The target is a YmaF family protein from Bacillota: MSDCDGHSQKRIVTQTHVHEFLGSVMNPEQKVEPHNHRFAGISSEAIFVEGGHVHEIFTNIDFYESHLHELGVRTGLQIPVGNNRHVHFAYGTTTFNFNHDHNFQFATLIDDPIGED

The starting design is a helical minibinder of 72 residues: QGFSLDETYREWERAFDRRARREGRSSRARRIFRMLFEGLVRDPEVRERMRSREFRRMMRDNAIALAFRLAQ

The two are predicted to dock like this:
Amino acid sequence: MSDCDGHSQKRIVTQTHVHEFLGSVMNPEQKVEPHNHRFAGISSEAIFVEGGHVHEIFTNIDFYESHLHELGVRTGLQIPVGNNRHVHFAYGTTTFNFNHDHNFQFATLIDDPIGED
Amino acid sequence: QGFSLDETYREWERAFDRRARREGRSSRARRIFRMLFEGLVRDPEVRERMRSREFRRMMRDNAIALAFRLAQ
Repeated sequence: MSDCDGHSQKRIVTQTHVHEFLGSVMNPEQKVEPHNHRFAGISSEAIFVEGGHVHEIFTNIDFYESHLHELGVRTGLQIPVGNNRHVHFAYGTTTFNFNHDHNFQFATLIDDPIGED
Repeated sequence: QGFSLDETYREWERAFDRRARREGRSSRARRIFRMLFEGLVRDPEVRERMRSREFRRMMRDNAIALAFRLAQ
């Protein structure tokens, strides 16, 4: 496996983009009733950093029995998946509420240029 | 010292092959799977986290599932 470090002719996305995401958190590790939450949404626009770009994802995670957490995470760098499309992975832990939190790991779907709904 | 990218890729490839027997073979899924692995391991933070067997296993399973999803 090698890094291709040639002269990047990489087409810069002519407009910024977002990613849809869908996932669920893992059960809490604390001594509370096992449960999880599902979440879905749309990331921030691209944030350029060394090595390419990332996105931020902030969402409330399911509102059940007056109980919610927030998920806030910055994704990893873009991972190309062919056809000039890419995804990102994200991992972390939700906010600590109601005596527990949830770990998560998920991937976004492919990029969506802004203006395509 | 014990984390080798070559050994990890071979292990991931075996897991991919097991999934392919259930889902049906797909050259597109295999190509995407390789791209996901290569992209993931370029990130130094990911390589550091992959020292954990649990993290490595979860990321493997997520990458394989995503490859088949994107290939459809």

The site lies mostly on the target's strands and is largely hydrophobic. Binder helix 2 lays I32, M35, L36 and L40 across target residues I79 to G82 and F89. Helix 3 meets target Y91, and helix 4 runs from target M26 and Q105 to V81 and I110. All structures and outcomes here come from computational prediction, with nothing measured in an assay.

Each mutant is compared with the parent sequence, the best design up to that point. Residues are the binder's unless labelled as the target's.

## Mutant 1

With V46->I and L70->A, affinity will probably decrease sharply. V46 in helix 3 only grazes target Y91, while L70 in helix 4 rests against target V81 and I110. Alanine may leave that patch uncovered, but the mutant cannot be placed reliably and either substitution could be responsible.

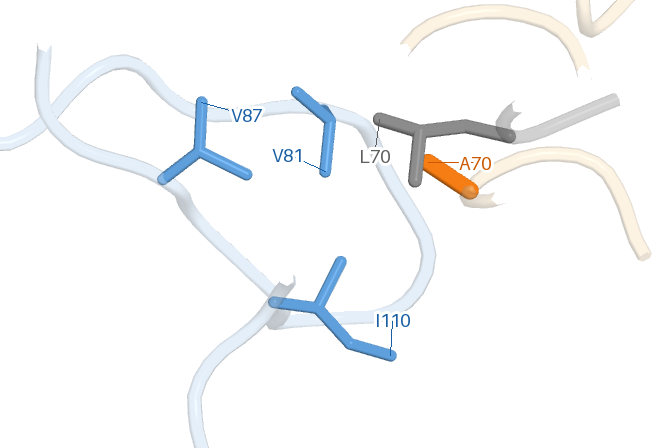
L70->A, with the old side chain in gray, the new in orange, and target V81, V87 and I110 in blue. Throughout, dashed lines are the polar contacts of just the one model drawn; the text goes by what most predictions agree on, which may be fewer bonds.

## Mutant 2

If L70->R is introduced, the binder is predicted to be a far looser partner. No dependable complex emerges, plausibly because a charged group is costly to bury against target V81 and I110.

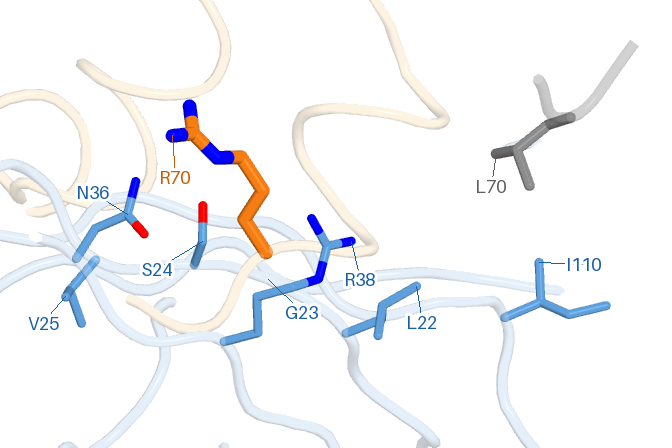
L70->R, overlaid on the parent's pose, near target L22, S24, V25 and I110.

## Mutant 3

For R42->E with R49->N, predicted affinity declines steeply. R42 in helix 2 has no lasting target contact, whereas R49 in helix 3 lies against target Y91. Asparagine may be too short to reach that ring, though the charge reversal could also matter.

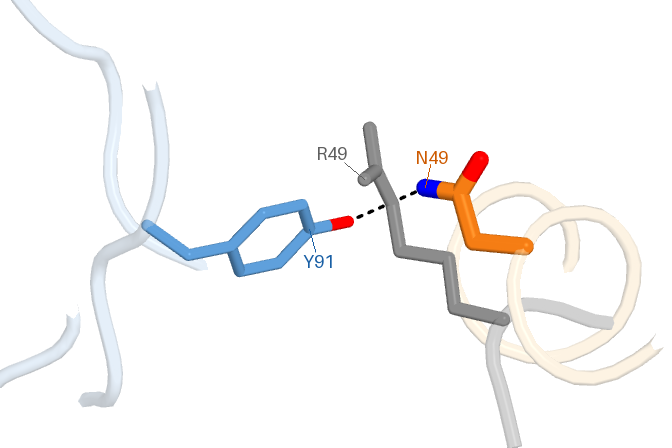
R49->N beside target Y91.

## Mutant 4

With L70->F, affinity is expected to fall greatly. Phenylalanine keeps the position hydrophobic, so its failure alongside alanine and arginine suggests that target V81 and I110 select for leucine's size and shape.

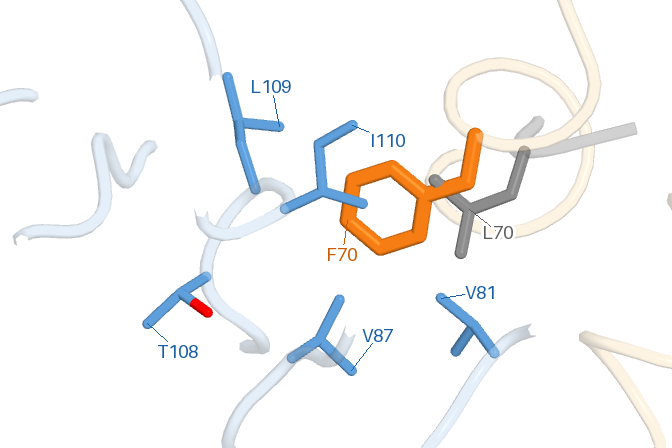
L70->F among target V81, V87, T108, L109 and I110.

## Mutant 5

Building in M35->T and N62->H makes a much weaker predicted partner. In the parent sequence, M35 covers target P80, V81 and G82, and N62 in helix 4 hydrogen-bonds to target Q105. Threonine has less reach and histidine different bonding geometry, so both contacts may suffer.

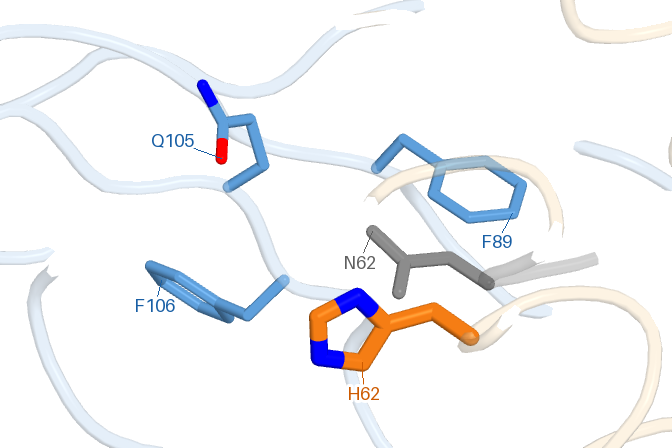
N62->H near target F89, Q105 and F106.

## Mutant 6

For L36->A, F37->Y and F55->Y together, computed affinity drops heavily. L36 sits on target I79 and V81, F37 has no regular target contact, and F55 in helix 4 skims target Y91 and Q105. Lost leucine packing is a plausible cause, though the added hydroxyls are not tested separately.

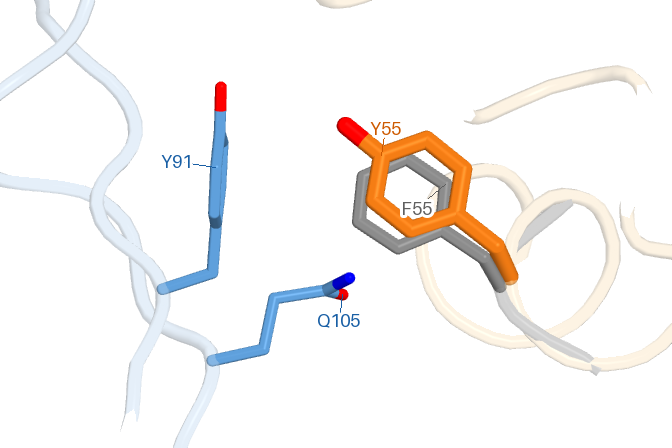
F55->Y, overlaid on the parent's pose, with target Y91 and Q105.

## Mutant 7

Given L40->F, E45->R and F55->V, affinity will probably be much lower. L40 touches target I79 and F89, while E45 and F55 brush target Y91. The mutant has no trustworthy placement, so the contacts cannot say which change hurts.

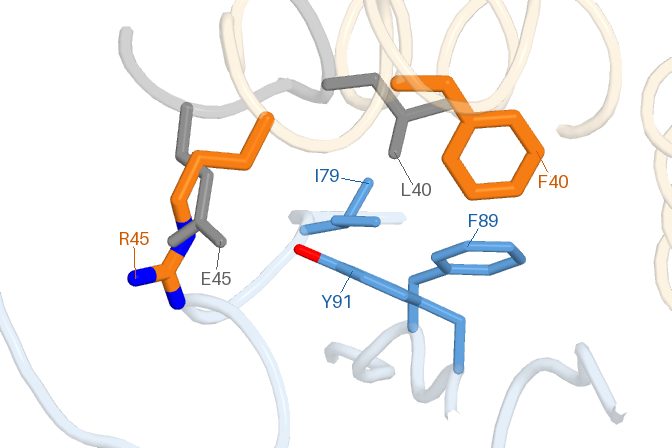
L40->F and E45->R with target I79, F89 and Y91.

## Mutant 8

If L40->Y is introduced, the binder is predicted to be a far tighter partner, and it becomes the parent sequence. Tyrosine retains target I79 and F89 and extends to target A107, suggesting that the longer side chain fills this hydrophobic surface better.

Other contacts shift too. D43 gains a hydrogen bond to target Y91, V46 meets target F89, and E54 meets target M26. Meanwhile N62 loses its bond to target Q105, and L66 leaves target F89. Because phenylalanine at 40 comes with other substitutions in mutant 7, the value of the hydroxyl itself remains unknown.

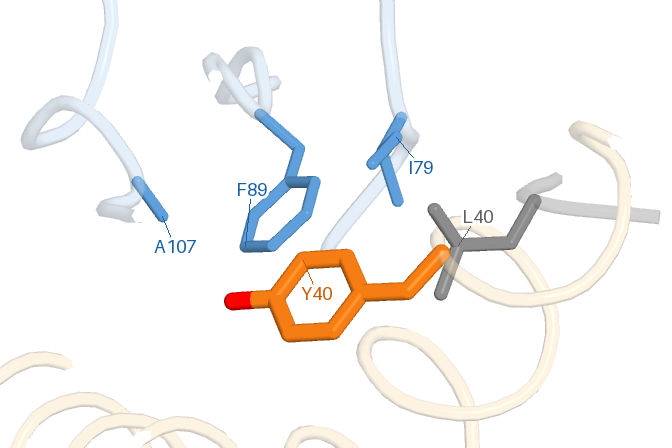
L40->Y with target I79, F89 and A107.

## Mutant 9

For S27->G with R49->Q, predicted affinity improves, and both are carried forward. Position 27 in helix 2 has no consistent target contact in either form, and glutamine lies on target Y91 as arginine does. M35 gains contact with target P80, while D43's hydrogen bond and E45's packing with target Y91 disappear. These contacts do not readily explain the gain.

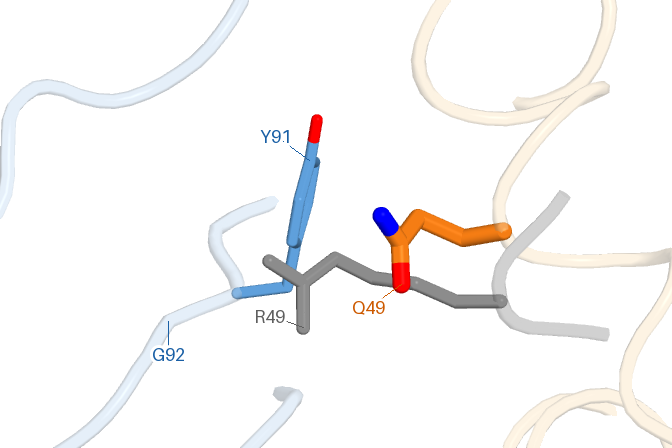
R49->Q beside target Y91 and G92.

## Mutant 10

With F33->L, Q49->R and F55->W, affinity is expected to increase, making this the new parent sequence. Position 33 stays out of the interface. R49 returns to target Y91, as do the D43 bond and E45 packing, which suggests that arginine helps position its acidic neighbours.

Tryptophan at 55 keeps target F89 and Q105, including a backbone hydrogen bond to the latter, and exchanges target Y91 for M26. M35 gives up target P80 and G82, and M59 gives up target F89. The broader ring may bridge the site better, but no substitution is isolated.

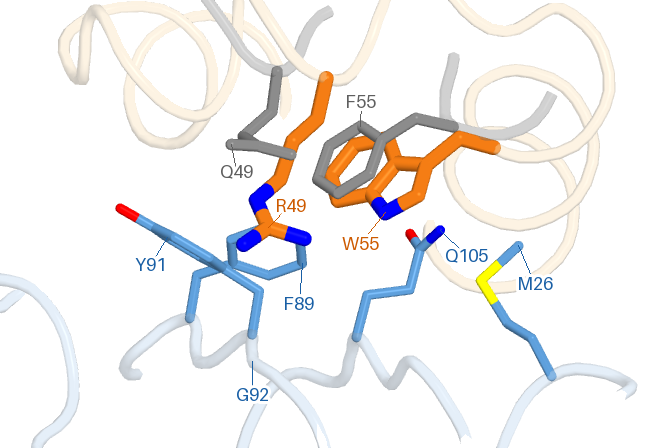
F55->W and Q49->R with target M26, F89, Y91 and Q105.

## Mutant 11

Introducing R14->E, Y40->L and R49->F gives a far looser predicted partner. R14 in helix 1 is outside the interface. Leucine at 40 probably surrenders the reach to target A107, and phenylalanine at 49 removes the positive charge beside target Y91. Their shares of the loss are unknown.

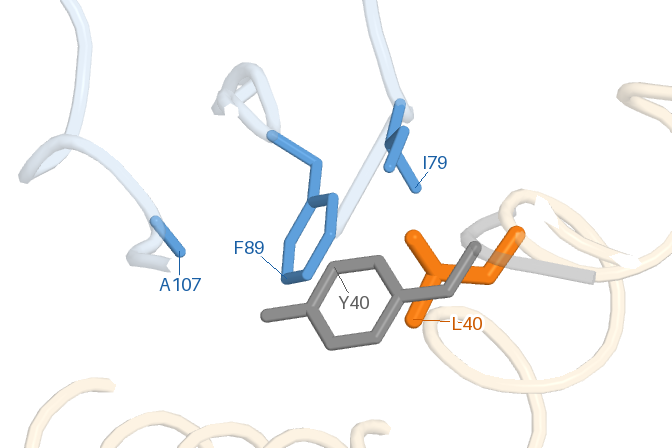
Y40->L with target I79, F89 and A107.

## Mutant 12

For V46->F, modelled affinity declines sharply. Valine nestles against target F89 and Y91 in the parent sequence, and the mutant finds no reliable binding position. There is probably too little room for another ring.

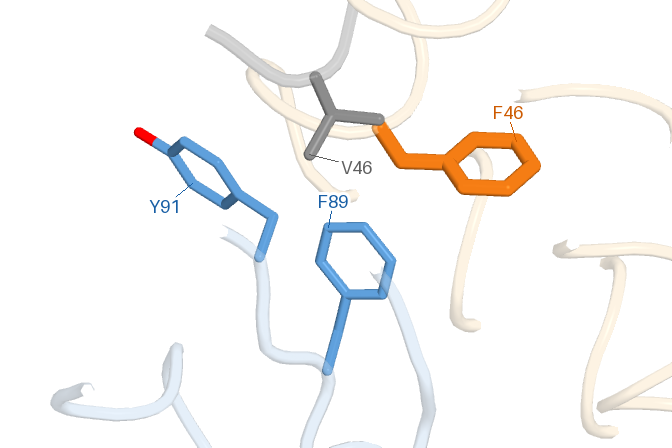
V46->F beside target F89 and Y91.

## Mutant 13

With D43->Y, M58->N and M59->Y, affinity will probably decrease greatly. Loop residue D43 hydrogen-bonds to target Y91, M58 lies against target M26 and Q105, and M59 makes a backbone hydrogen bond to target Q105. Losing the carboxylate, shortening 58 or crowding 59 could each contribute.

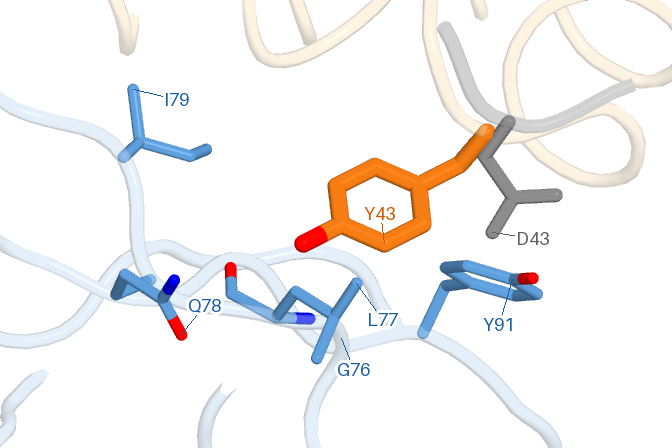
D43->Y, overlaid on the parent's pose, near target L77, Q78, I79 and Y91.

## Mutant 14

If L33->F, W55->F and D61->E are built in, the binder is predicted to be a looser partner. Positions 33 and 61 make no persistent target contact before or after. F55 retains target M26, F89 and Q105 and adds target Y91, but the backbone hydrogen bond is lost. M58 also leaves target Q105, while M59 gains target F89.

This fits a preference for tryptophan without proving it. Position 33 again changes alongside 55, and F55 does form that backbone bond in an earlier parent.

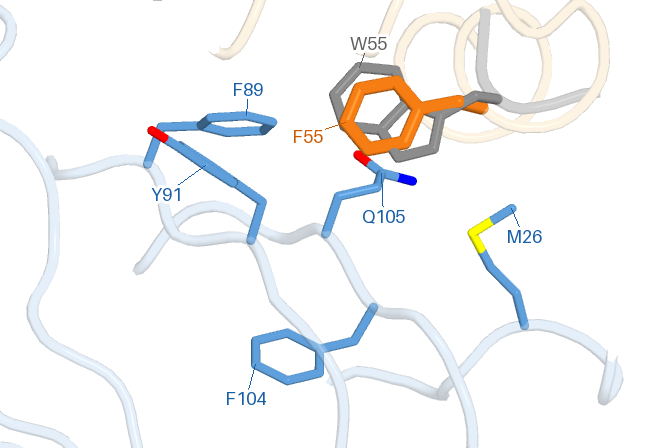
W55->F with target M26, F89, Y91 and Q105.

## Mutant 15

For L36->A alone, predicted affinity falls steeply. Leucine contacts target V81, and a methyl group probably cannot span the gap. This substitution may therefore be enough to explain mutant 6.

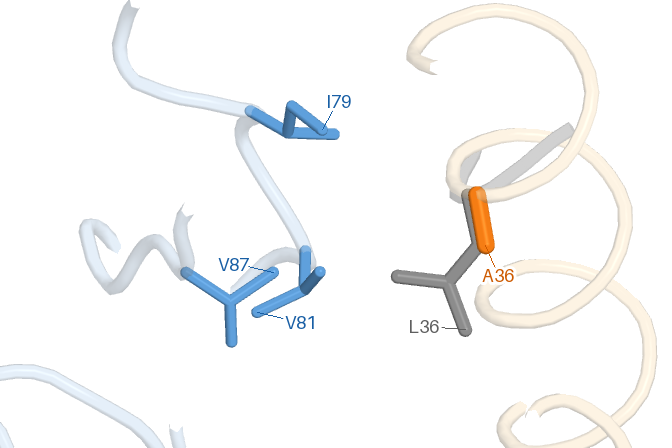
L36->A, overlaid on the parent's pose, with target I79, V81 and V87.

## Mutant 16

Given Y40->M, D43->G and L66->F, a large decrease in affinity is expected. The mutant loses both the ring covering target I79, F89 and A107 and the carboxylate bonded to target Y91. L66 only grazes target A107, T108 and L109, and without a reliable complex the effect of enlarging it is unclear.

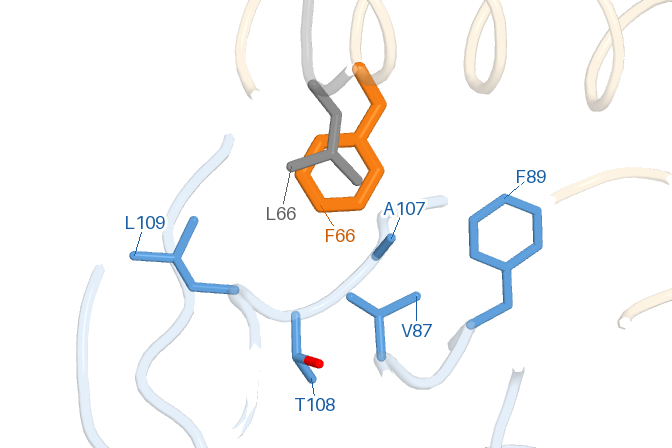
L66->F near target V87, F89, A107, T108 and L109.

## Mutant 17

Adding D43->L, E54->R and M58->Q makes a much weaker predicted partner. Leucine cannot reproduce aspartate's hydrogen bond to target Y91. E54 and M58 both lean on target M26, so reversing one's charge and making the other polar may also unsettle helix 4.

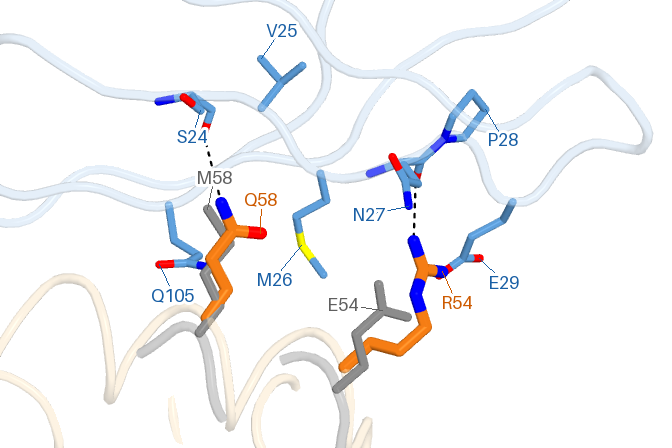
M58->Q and E54->R near target V25, M26, E29 and Q105.

## The resulting design

The best design is mutant 10, predicted to bind far better than the start: QGFSLDETYREWERAFDRRARREGRSGRARRILRMLFEGYVRDPEVRERMRSREWRRMMRDNAIALAFRLAQ

It carries S27->G, F33->L, L40->Y and F55->W, with arginine restored at 49, and its interface is modelled with confidence.

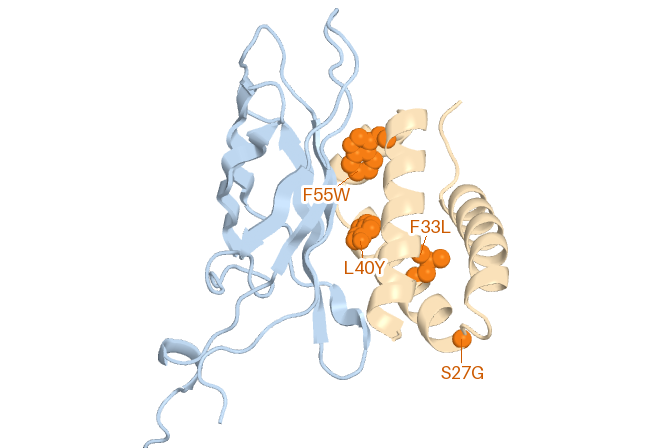
The final complex, with the target in pale blue, the binder in pale orange, and side chains that differ from the start as orange spheres.

The predictions favor aliphatic cover for target V81, supplied by I32, M35, L36 and L70, and tyrosine at 40 across target I79, F89 and A107. They also favor compact valine at 46 against target F89 and Y91. Single substitutions argue against alanine at 36, phenylalanine at 46, and alanine, arginine or phenylalanine at 70.

With less certainty, because the evidence comes from combined substitutions, they favor aspartate at 43 to hydrogen-bond with target Y91, and a long polar side chain at 49, arginine or glutamine, along that ring. Around target M26 and Q105 they favor tryptophan at 55, supported by E54, M58 and the backbone bond at M59. Removing the carboxylate at 43 or making 58 polar accompanies large predicted losses and is best avoided.